The starting design is a 91-residue minibinder that rests against a Tyr recombinase domain-containing protein from Achromobacter, mainly through its first two helices. All structures here are computer models of the pair, and every binding outcome is a prediction drawn from them, not a measurement.

Target sequence: MSEVLQVVQHIDEHFNAIWRNYFEVAFFTGVRPSEQIALQWPRVDLSREQIRIDRALVRRHNKATKTYKSRDVDLQGPALEAIRRQRQLTFEPGGHVFLNPETGKPFVDTADAVRKVLRPTLAALGIREAALYAEHLPPPEA

Starting design: DDEDKKKKLKKLIKILRKNAYKKGIPFRFINRLVEALEENADKKLDYDELGDKFLKALDKSNKAFIKAIKKFLKDNDPKQYKKFKKDLKLQ

A model of the two together, with the target as the first chain:
């Protein structure tokens, strides 16, 4: 069983389902954090089991979303089930897929996931961050 | 005083969000309750009593919790009540 599954289980036990779903999508789709926090429900097609990545929150984190050439990303296994669970929590027409559980609003940057959840989890499990990405690294970043 | 009441409100909101999300309550329902609590912060609401009521309802069931939100909104914030009824019709 991979270190990713240990991480996901730890997050489920010590944080919440919202963060579990966030990291399952991240690890099993490989989308960039800035793309993931920008993802909205109209871009999720559960009948085709795909999400469309067509924007990202860029360097101006307070309101910047960059539109660029889109791609479709398949949702397989844990990522598909995570999106189905996430829909039960955050769906509203035109809304964001991922909302900050502390504010109820979309994330304004990518730092919360790493600082508040991932790094404490890795420290608790004794897992090196580089080893985690080596198992589940996305294709080379653009 | 106003600072003590504001501190109790912030604490109530934090507790409600944490416990409701853990039980799988949709964000849209919690957000309506939070917005109504903030919009009615000037009223003489007993935040300890409200916290006990909402958490007790959540312990019974998610349905009981949502019903408690509906009643609170109907009694205290007709504008949010109308929006909440639309939220209930979503999948």
């Amino acid at each position: 069983m991979s270190e990713v599954l240990q991480v996901v289980q730890h997050i489920d036990e010590h944080f919440n389902a919202i963060w579990r779903n966030y990291f399952e999508v991240a690890f099993f789709t490989g989308v960039r954090p800035s793309e993931q926090i920008a993802l909205q429900w109209p871009r999720v097609d559960l009948s085709r089991e795909q999400i469309r990545i067509d924007r990202a929150l860029v360097r101006r984190h307070n309101k910047a979303t960059k539109t660029y050439k889109s791609r479709d990303v398949d949702l397989q296994g844990p990522a598909l089930e995570a999106i189905r669970r996430q829909r039960q929590l955050t769906f509203e027409p035109g809304g964001h897929v991922f909302l900050n559980p502390e504010t109820g609003k979309p994330f304004v940057d990518t730092a919360d996931a790493v600082r508040k959840v991932l790094r404490p989890t890795l420290a608790a499990l004794g897992i090196r961050e580089a080893a985690l990405y080596a198992e589940h690294l996305p294709p080379p970043e653009a | 005083d106003d600072e003590d009441k504001k501190k109790k409100l912030k604490k109530l909101i934090k507790i409600l969000r944490k416990n409701a999300y853990k039980k799988g309550i949709p964000f849209r329902f919690i957000n309506r309750l939070v917005e109504a609590l903030e919009e009615n912060a000037d009223k003489k609401l007993d935040y300890d009593e409200l916290g006990d009521k909402f958490l007790k309802a959540l312990d019974k069931s998610n349905k009981a919790f949502i019903k408690a939100i509906k009643k609170f909104l109907k009694d205290n914030d007709p504008k949010q009540y109308k929006k909440f009824k639309k939220d209930l019709k979503l999948q």

From binder helix 1, Arg17 hydrogen-bonds to the backbone of target Thr103, and Tyr21 lies against target Ile18 and Pro101. On helix 2, Phe27 nestles among target Ile18, Leu89, Thr90, Leu99, Pro101 and Gly104, with a backbone-to-backbone hydrogen bond to Leu89. Binder Arg28 and Asn31 bond to the backbones of target Phe91 and Gly104, respectively. Near the binder's C-terminus, Leu90 touches target Pro93.

## Candidate 1: binder position 90

The mutation p.Leu90Ile is predicted to improve binding. Leucine in this tail loop reaches only target Pro93, while isoleucine also meets target Phe91. Branching closer to the backbone may fit it better against these nonpolar rings. This becomes the running best.

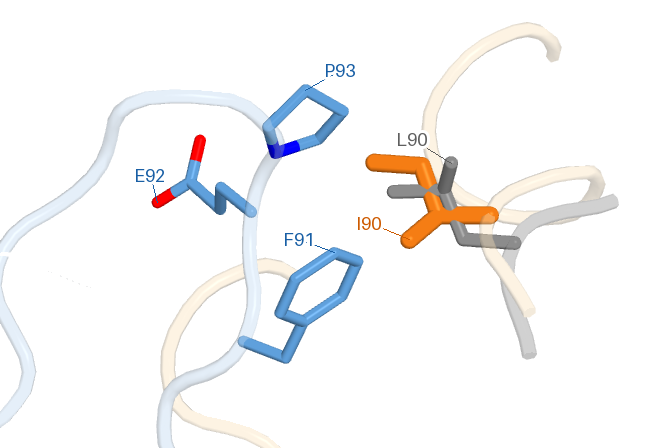
Close-up of p.Leu90Ile near target Phe91, Glu92 and Pro93, with the old side chain gray, the new one orange and target residues blue. Only one of the repeated predictions is pictured each time, with dashes for its possible hydrogen bonds; the discussion ignores those that don't recur across predictions.

## Candidate 2: binder positions 17 and 25

Together, p.Arg17Val/p.Ile25Lys are predicted to impair binding severely. Valine cannot reproduce arginine's side-chain bond to target Thr103, and lysine puts a charge where a loop isoleucine grazed target Leu89. The model finds no reliable placement for the binder, and either mutation could be responsible.

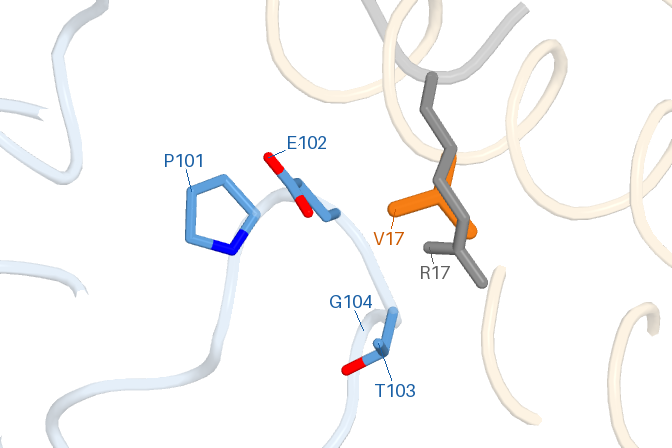
p.Arg17Val beside target Pro101, Glu102, Thr103 and Gly104.

## Candidate 3: binder position 28

With p.Arg28His, predicted binding is sharply impaired. Histidine still touches target Glu92, as arginine does in the running best, but the hydrogen bond to the backbone of target Phe91 disappears. The shorter, mostly neutral ring probably lacks the reach, and is less suited to an acidic neighbor.

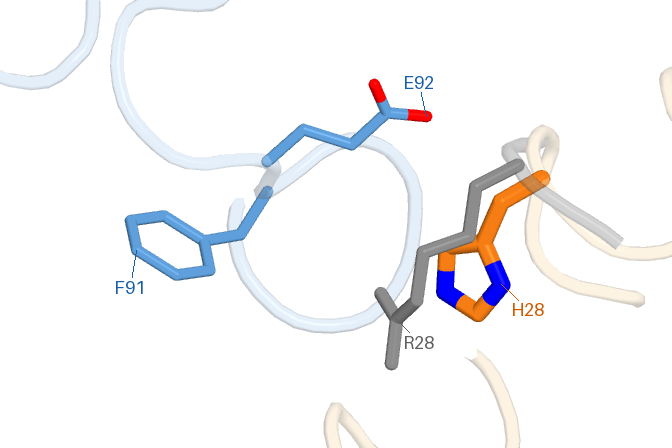
p.Arg28His with target Phe91 and Glu92.

## Candidate 4: binder positions 27 and 90

The pair p.Phe27Met/p.Ile90Val is predicted to leave binding about the same. Methionine gives up target Leu89, Thr90 and Pro101 as packing partners, but retains Ile18, Leu99, Gly104 and the backbone bond to Leu89. Valine, branched like isoleucine, still covers target Phe91 and Pro93, and binder Tyr21 gains a bond to the backbone of target Pro101. Neither mutation is kept.

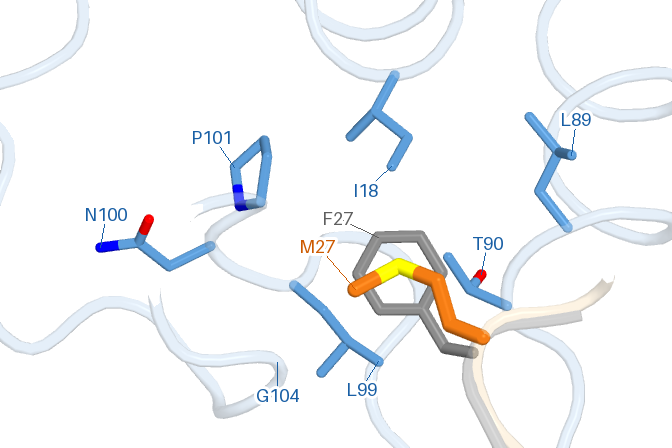
p.Phe27Met among target Ile18, Leu89, Thr90, Leu99, Pro101 and Gly104.

## Candidate 5: binder positions 17 and 91

Combining p.Arg17Gln/p.Gln91Glu is predicted to impair binding greatly. Gln17 only skims target Glu102, Thr103 and Gly104, without arginine's hydrogen bond. At the binder's end, Glu91 loses the bond that glutamine's backbone made to target Arg87, and binder Arg28 also slips off target Glu92. With several losses at once, the blame cannot be divided.

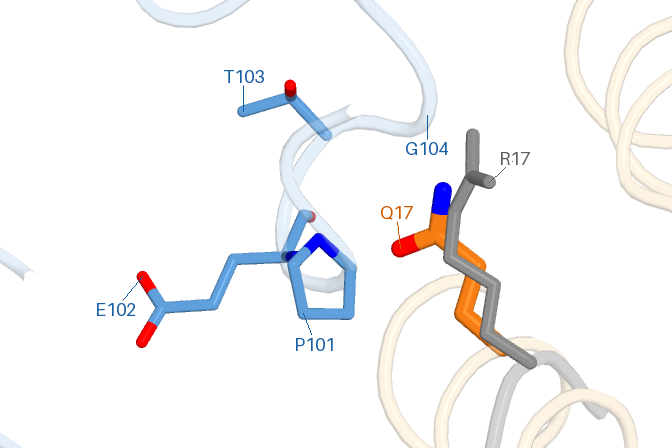
p.Arg17Gln next to target Pro101 through Gly104.

## Candidate 6: binder positions 28 and 90

A large impairment of binding is predicted for p.Arg28Gln/p.Ile90Lys. The mutations remove a positive charge beside target Glu92 and add one where isoleucine covered target Phe91 and Pro93. Both could be unfavorable, but the modeled arrangement is too uncertain to read new contacts from.

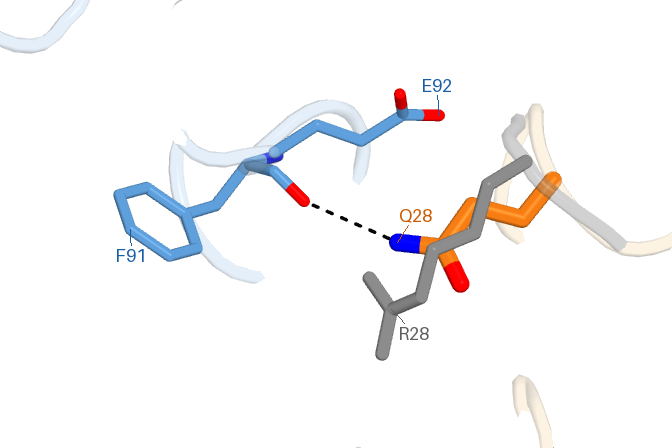
p.Arg28Gln alongside target Phe91 and Glu92.

## Candidate 7: binder position 88

The mutation p.Leu88Glu has essentially no predicted effect on binding. Neither side chain at this helix 5 position makes lasting contact with the target, which may be why such a different chemistry is tolerated. The running best stays.

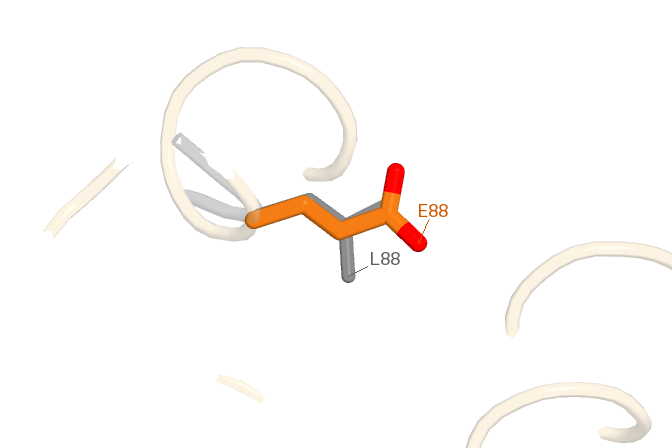
p.Leu88Glu, with no target residue near enough to draw.

## Candidate 8: binder position 25

Introducing p.Ile25Pro is predicted to impair binding heavily. Both residues merely brush target Leu89, so the contacts do not explain the result. Proline restricts the backbone and lacks an amide hydrogen, which might disturb the loop leading into binder helix 2.

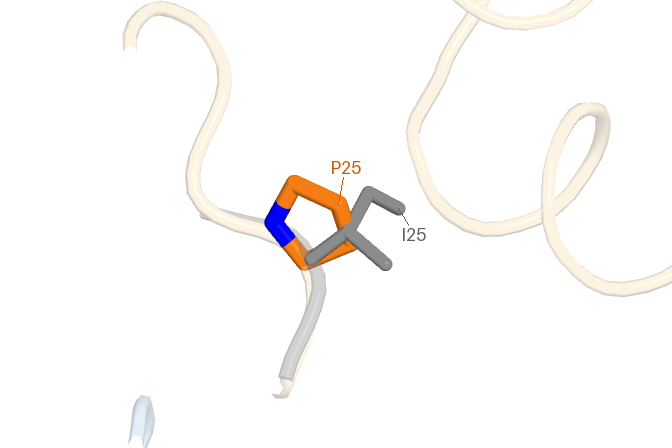
p.Ile25Pro, without any target residue in drawing range.

## Candidate 9: binder position 28

For p.Arg28Lys, the prediction is strongly impaired binding. Lysine keeps the charge and the contact with target Glu92, but not the bond to target Phe91. The binder's tail lets go too: Ile90 leaves target Phe91 and Pro93, and Gln91 loses its bond to target Arg87. Charge alone seems insufficient, suggesting that arginine's broad, hydrogen-bonding guanidinium group matters.

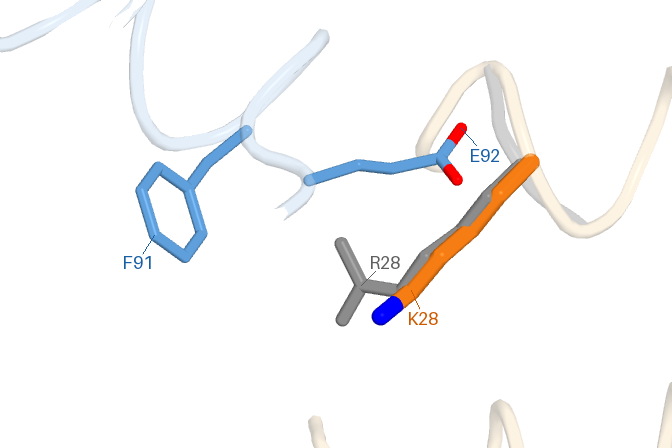
p.Arg28Lys near target Phe91 and Glu92.

## Candidate 10: binder positions 21 and 64

The combination p.Tyr21Asn/p.Ala64Asp is predicted to improve binding. Tyrosine's packing on target Ile18 and Pro101 gives way to a hydrogen bond from asparagine to the Pro101 backbone, while binder Phe27 stops packing against target Leu89. Position 64, on helix 4, has no stable target contact before or after. The new bond is a plausible explanation, though neither mutation is tested alone. Both enter the running best.

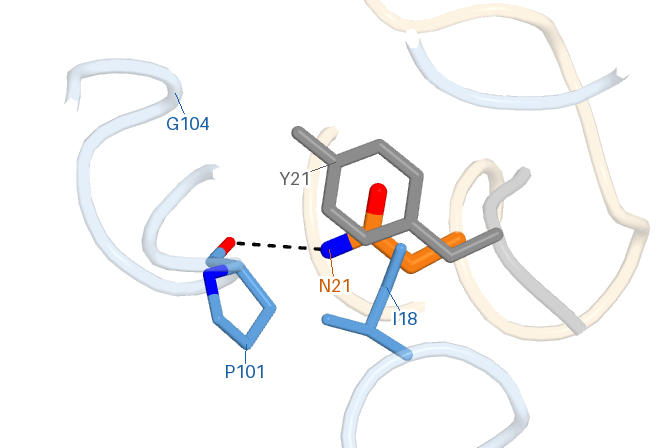
p.Tyr21Asn with target Ile18, Pro101 and Gly104.

## Candidate 11: binder positions 17 and 21

Binding is predicted to be badly impaired by p.Arg17Glu/p.Asn21Met. Neither new side chain can donate the hydrogen bonds its predecessor made to the backbone of target Thr103 or Pro101. Glutamate might also be repelled by target Glu102. No dependable binding position emerges, so these reasons remain conjecture.

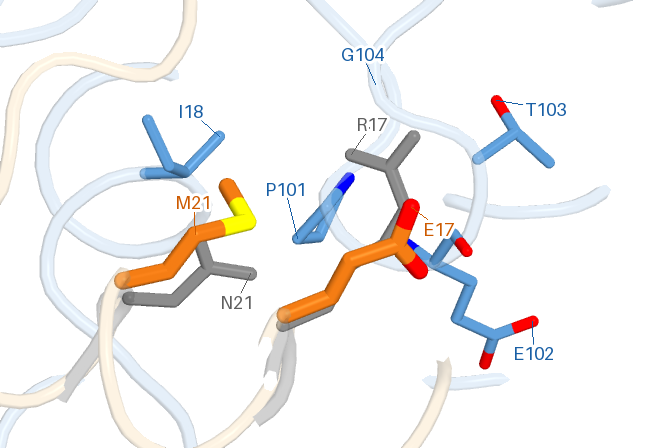
p.Arg17Glu/p.Asn21Met laid onto the earlier design's pose, near target Ile18 and Pro101 through Gly104.

## Candidate 12: binder position 19

Predicted binding is about unchanged by p.Asn19Arg. Although helix 1 lies at the interface, neither residue here engages the target consistently, so the added charge apparently finds no partner. The mutation is not carried forward.

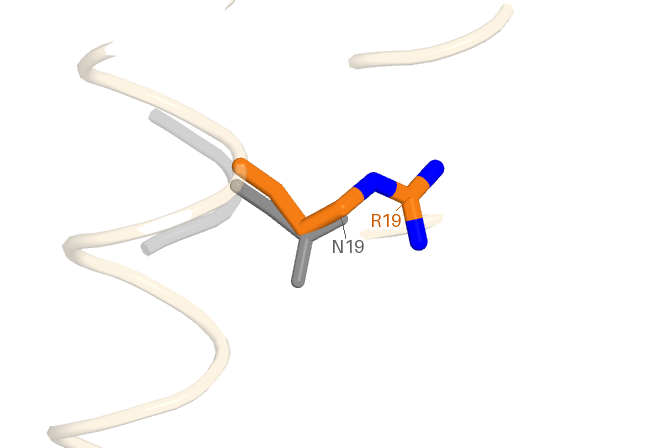
p.Asn19Arg, with no target residue close enough to show.

## Candidate 13: binder position 27

The mutation p.Phe27Tyr is predicted to make little difference to binding. Tyrosine keeps phenylalanine's contacts, including the backbone bond to target Leu89, and restores packing against that residue. The added hydroxyl seems to be accommodated without finding a useful hydrogen bond. Phenylalanine stays in the running best.

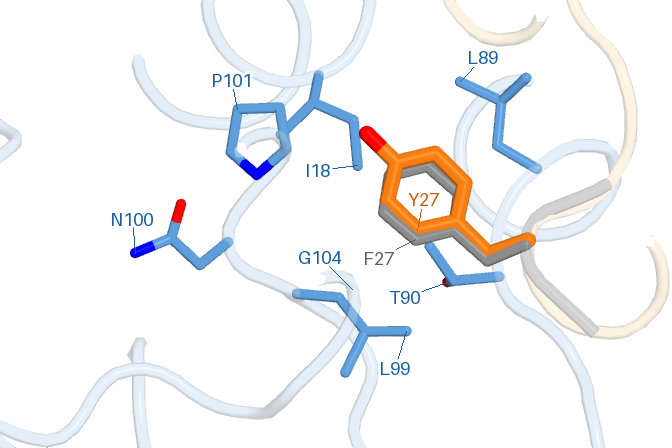
p.Phe27Tyr surrounded by target Ile18, Leu89, Thr90, Leu99, Pro101 and Gly104.

## Candidate 14: binder position 90

On its own, p.Ile90Asn is predicted to impair binding drastically. The polar amide does not hold on to target Phe91 and Pro93. Bonds from binder Arg28 to target Phe91 and from binder Gln91 to target Arg87 also vanish, although binder Asn21 gains packing on target Pro101. Isoleucine's hydrophobic contact may therefore steady the neighboring interactions.

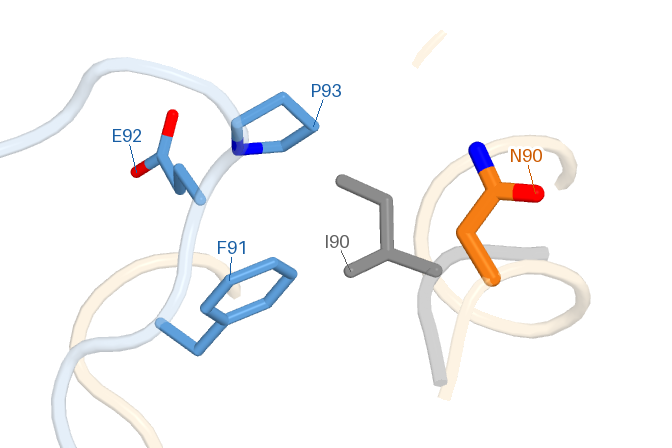
p.Ile90Asn by target Phe91, Glu92 and Pro93.

## Candidate 15: binder position 17

The prediction for p.Arg17Leu is a steep impairment of binding. Leucine lies against target Thr103 and Gly104 but cannot supply arginine's bond to the Thr103 backbone. Elsewhere, binder Glu38 forms a salt bridge with target Lys105, and binder Asp87 comes close to the like-charged target Glu92. This single mutation suggests that nonpolar contact cannot substitute for arginine here.

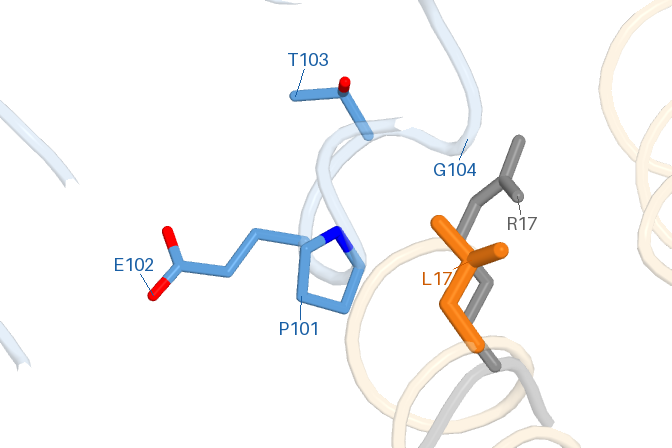
p.Arg17Leu facing target Pro101 through Gly104.

## Candidate 16: binder position 27

With p.Phe27Val, binding is predicted to improve. Valine drops the contacts with target Ile18, Thr90 and Pro101, keeping Leu99, Gly104 and the backbone bond to Leu89. Meanwhile, binder Arg17 gains packing on target Glu102, and binder Asn21 on target Asn16 and Pro101. Phenylalanine, tyrosine and methionine are all tolerated, but the smaller valine may let helix 1 settle closer. It joins the running best.

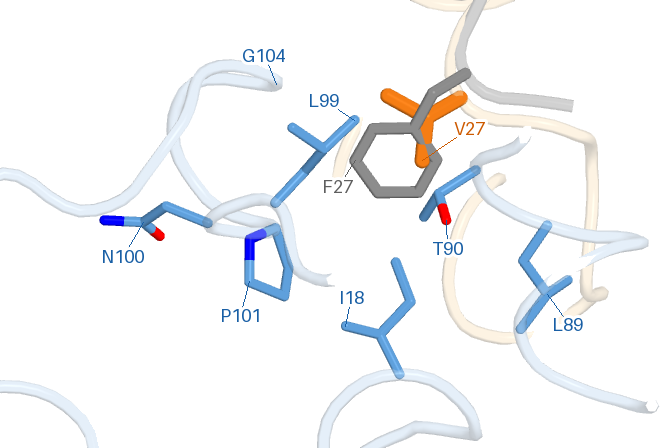
p.Phe27Val amid target Ile18, Leu89, Thr90, Leu99, Pro101 and Gly104.

## Candidate 17: binder positions 22 and 28

The pair p.Lys22Arg/p.Arg28Tyr is predicted to impair binding profoundly. On helix 1, lysine's bond to the backbone of target Glu13 is replaced by glancing contact with target His14, Phe15 and Asn16. Tyr28 touches target Glu92, as arginine does, but lacks its charge. Binder Ile90 loses target Pro93, while binder Pro26 gains target Leu89 and binder Arg32 forms a salt bridge with Glu92. The gains apparently do not compensate, and either mutation may contribute.

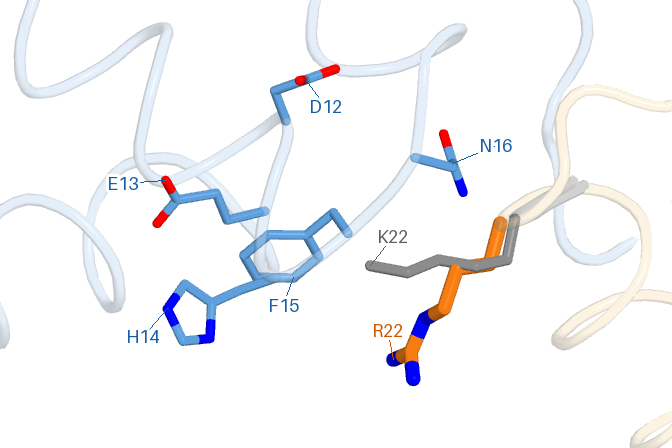
p.Lys22Arg beside target Asp12, Glu13, His14, Phe15 and Asn16.

## Candidate 18: binder positions 17 and 90

Making p.Arg17Asn/p.Ile90Met is predicted to impair binding by a wide margin. Asparagine touches target Glu102 and bonds to its backbone, but loses arginine's hold on Thr103. Methionine, though hydrophobic, fails to stay on target Phe91 and Pro93, perhaps because it is more flexible than isoleucine. The two effects cannot be separated, and the running best stands.

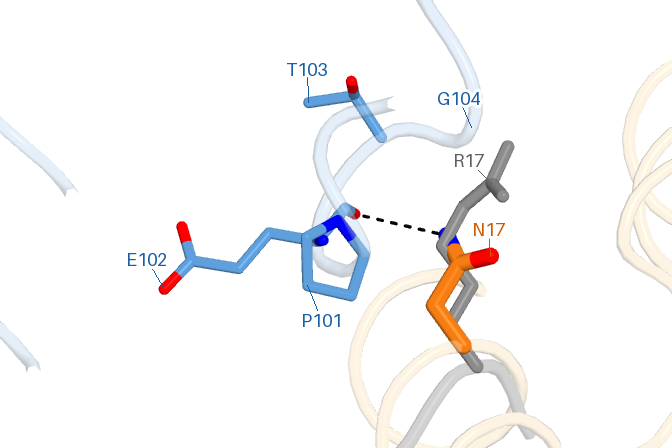
p.Arg17Asn close to target Pro101 through Gly104.

## What the target wants

The overall best is candidate 16, carrying p.Tyr21Asn/p.Phe27Val/p.Ala64Asp/p.Leu90Ile. It is predicted to bind far better than the starting design, with a confidently modeled interface.

Final design: DDEDKKKKLKKLIKILRKNANKKGIPVRFINRLVEALEENADKKLDYDELGDKFLKALDKSNKDFIKAIKKFLKDNDPKQYKKFKKDLKIQ

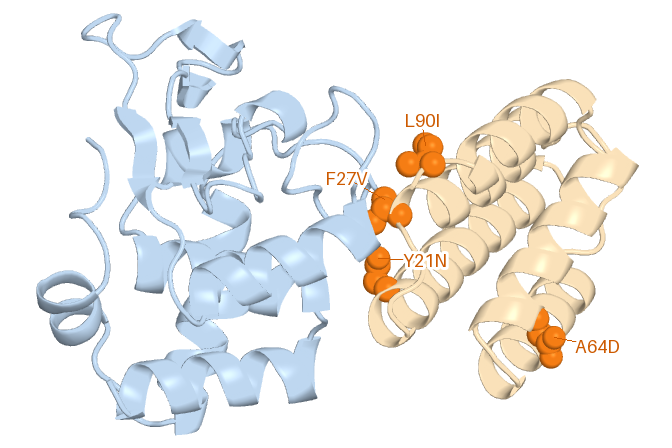
The whole final complex, with the target pale blue, the binder pale orange and side chains that differ from the start as orange spheres.

The predictions favor a binder that hydrogen-bonds to the target's backbone. Binder Arg17 reaches target Thr103, Asn21 reaches Pro101, Lys22 reaches Glu13 and Asn31 reaches Gly104. Support is strongest for Arg17, since every candidate replacing it fares much worse. Asn21 and Lys22 are changed only in pairs, and Asn31 is never varied.

At binder position 27, the predictions prefer a small hydrophobic residue against target Leu99 and Gly104, with its backbone bonded to Leu89. Position 28 favors arginine beside target Glu92, even though its bond to Phe91 is absent from the final model. Position 90 favors a hydrophobic side chain branched near the backbone, best of all isoleucine, over target Phe91 and Pro93, while the backbone of binder Gln91 bonds to target Arg87.

The predictions argue against replacing either interface arginine, even Arg28 with lysine, and against proline at binder position 25 or a polar residue at 90. The changes tried at positions 19 and 88, which have no steady target contact, offer no predicted gain.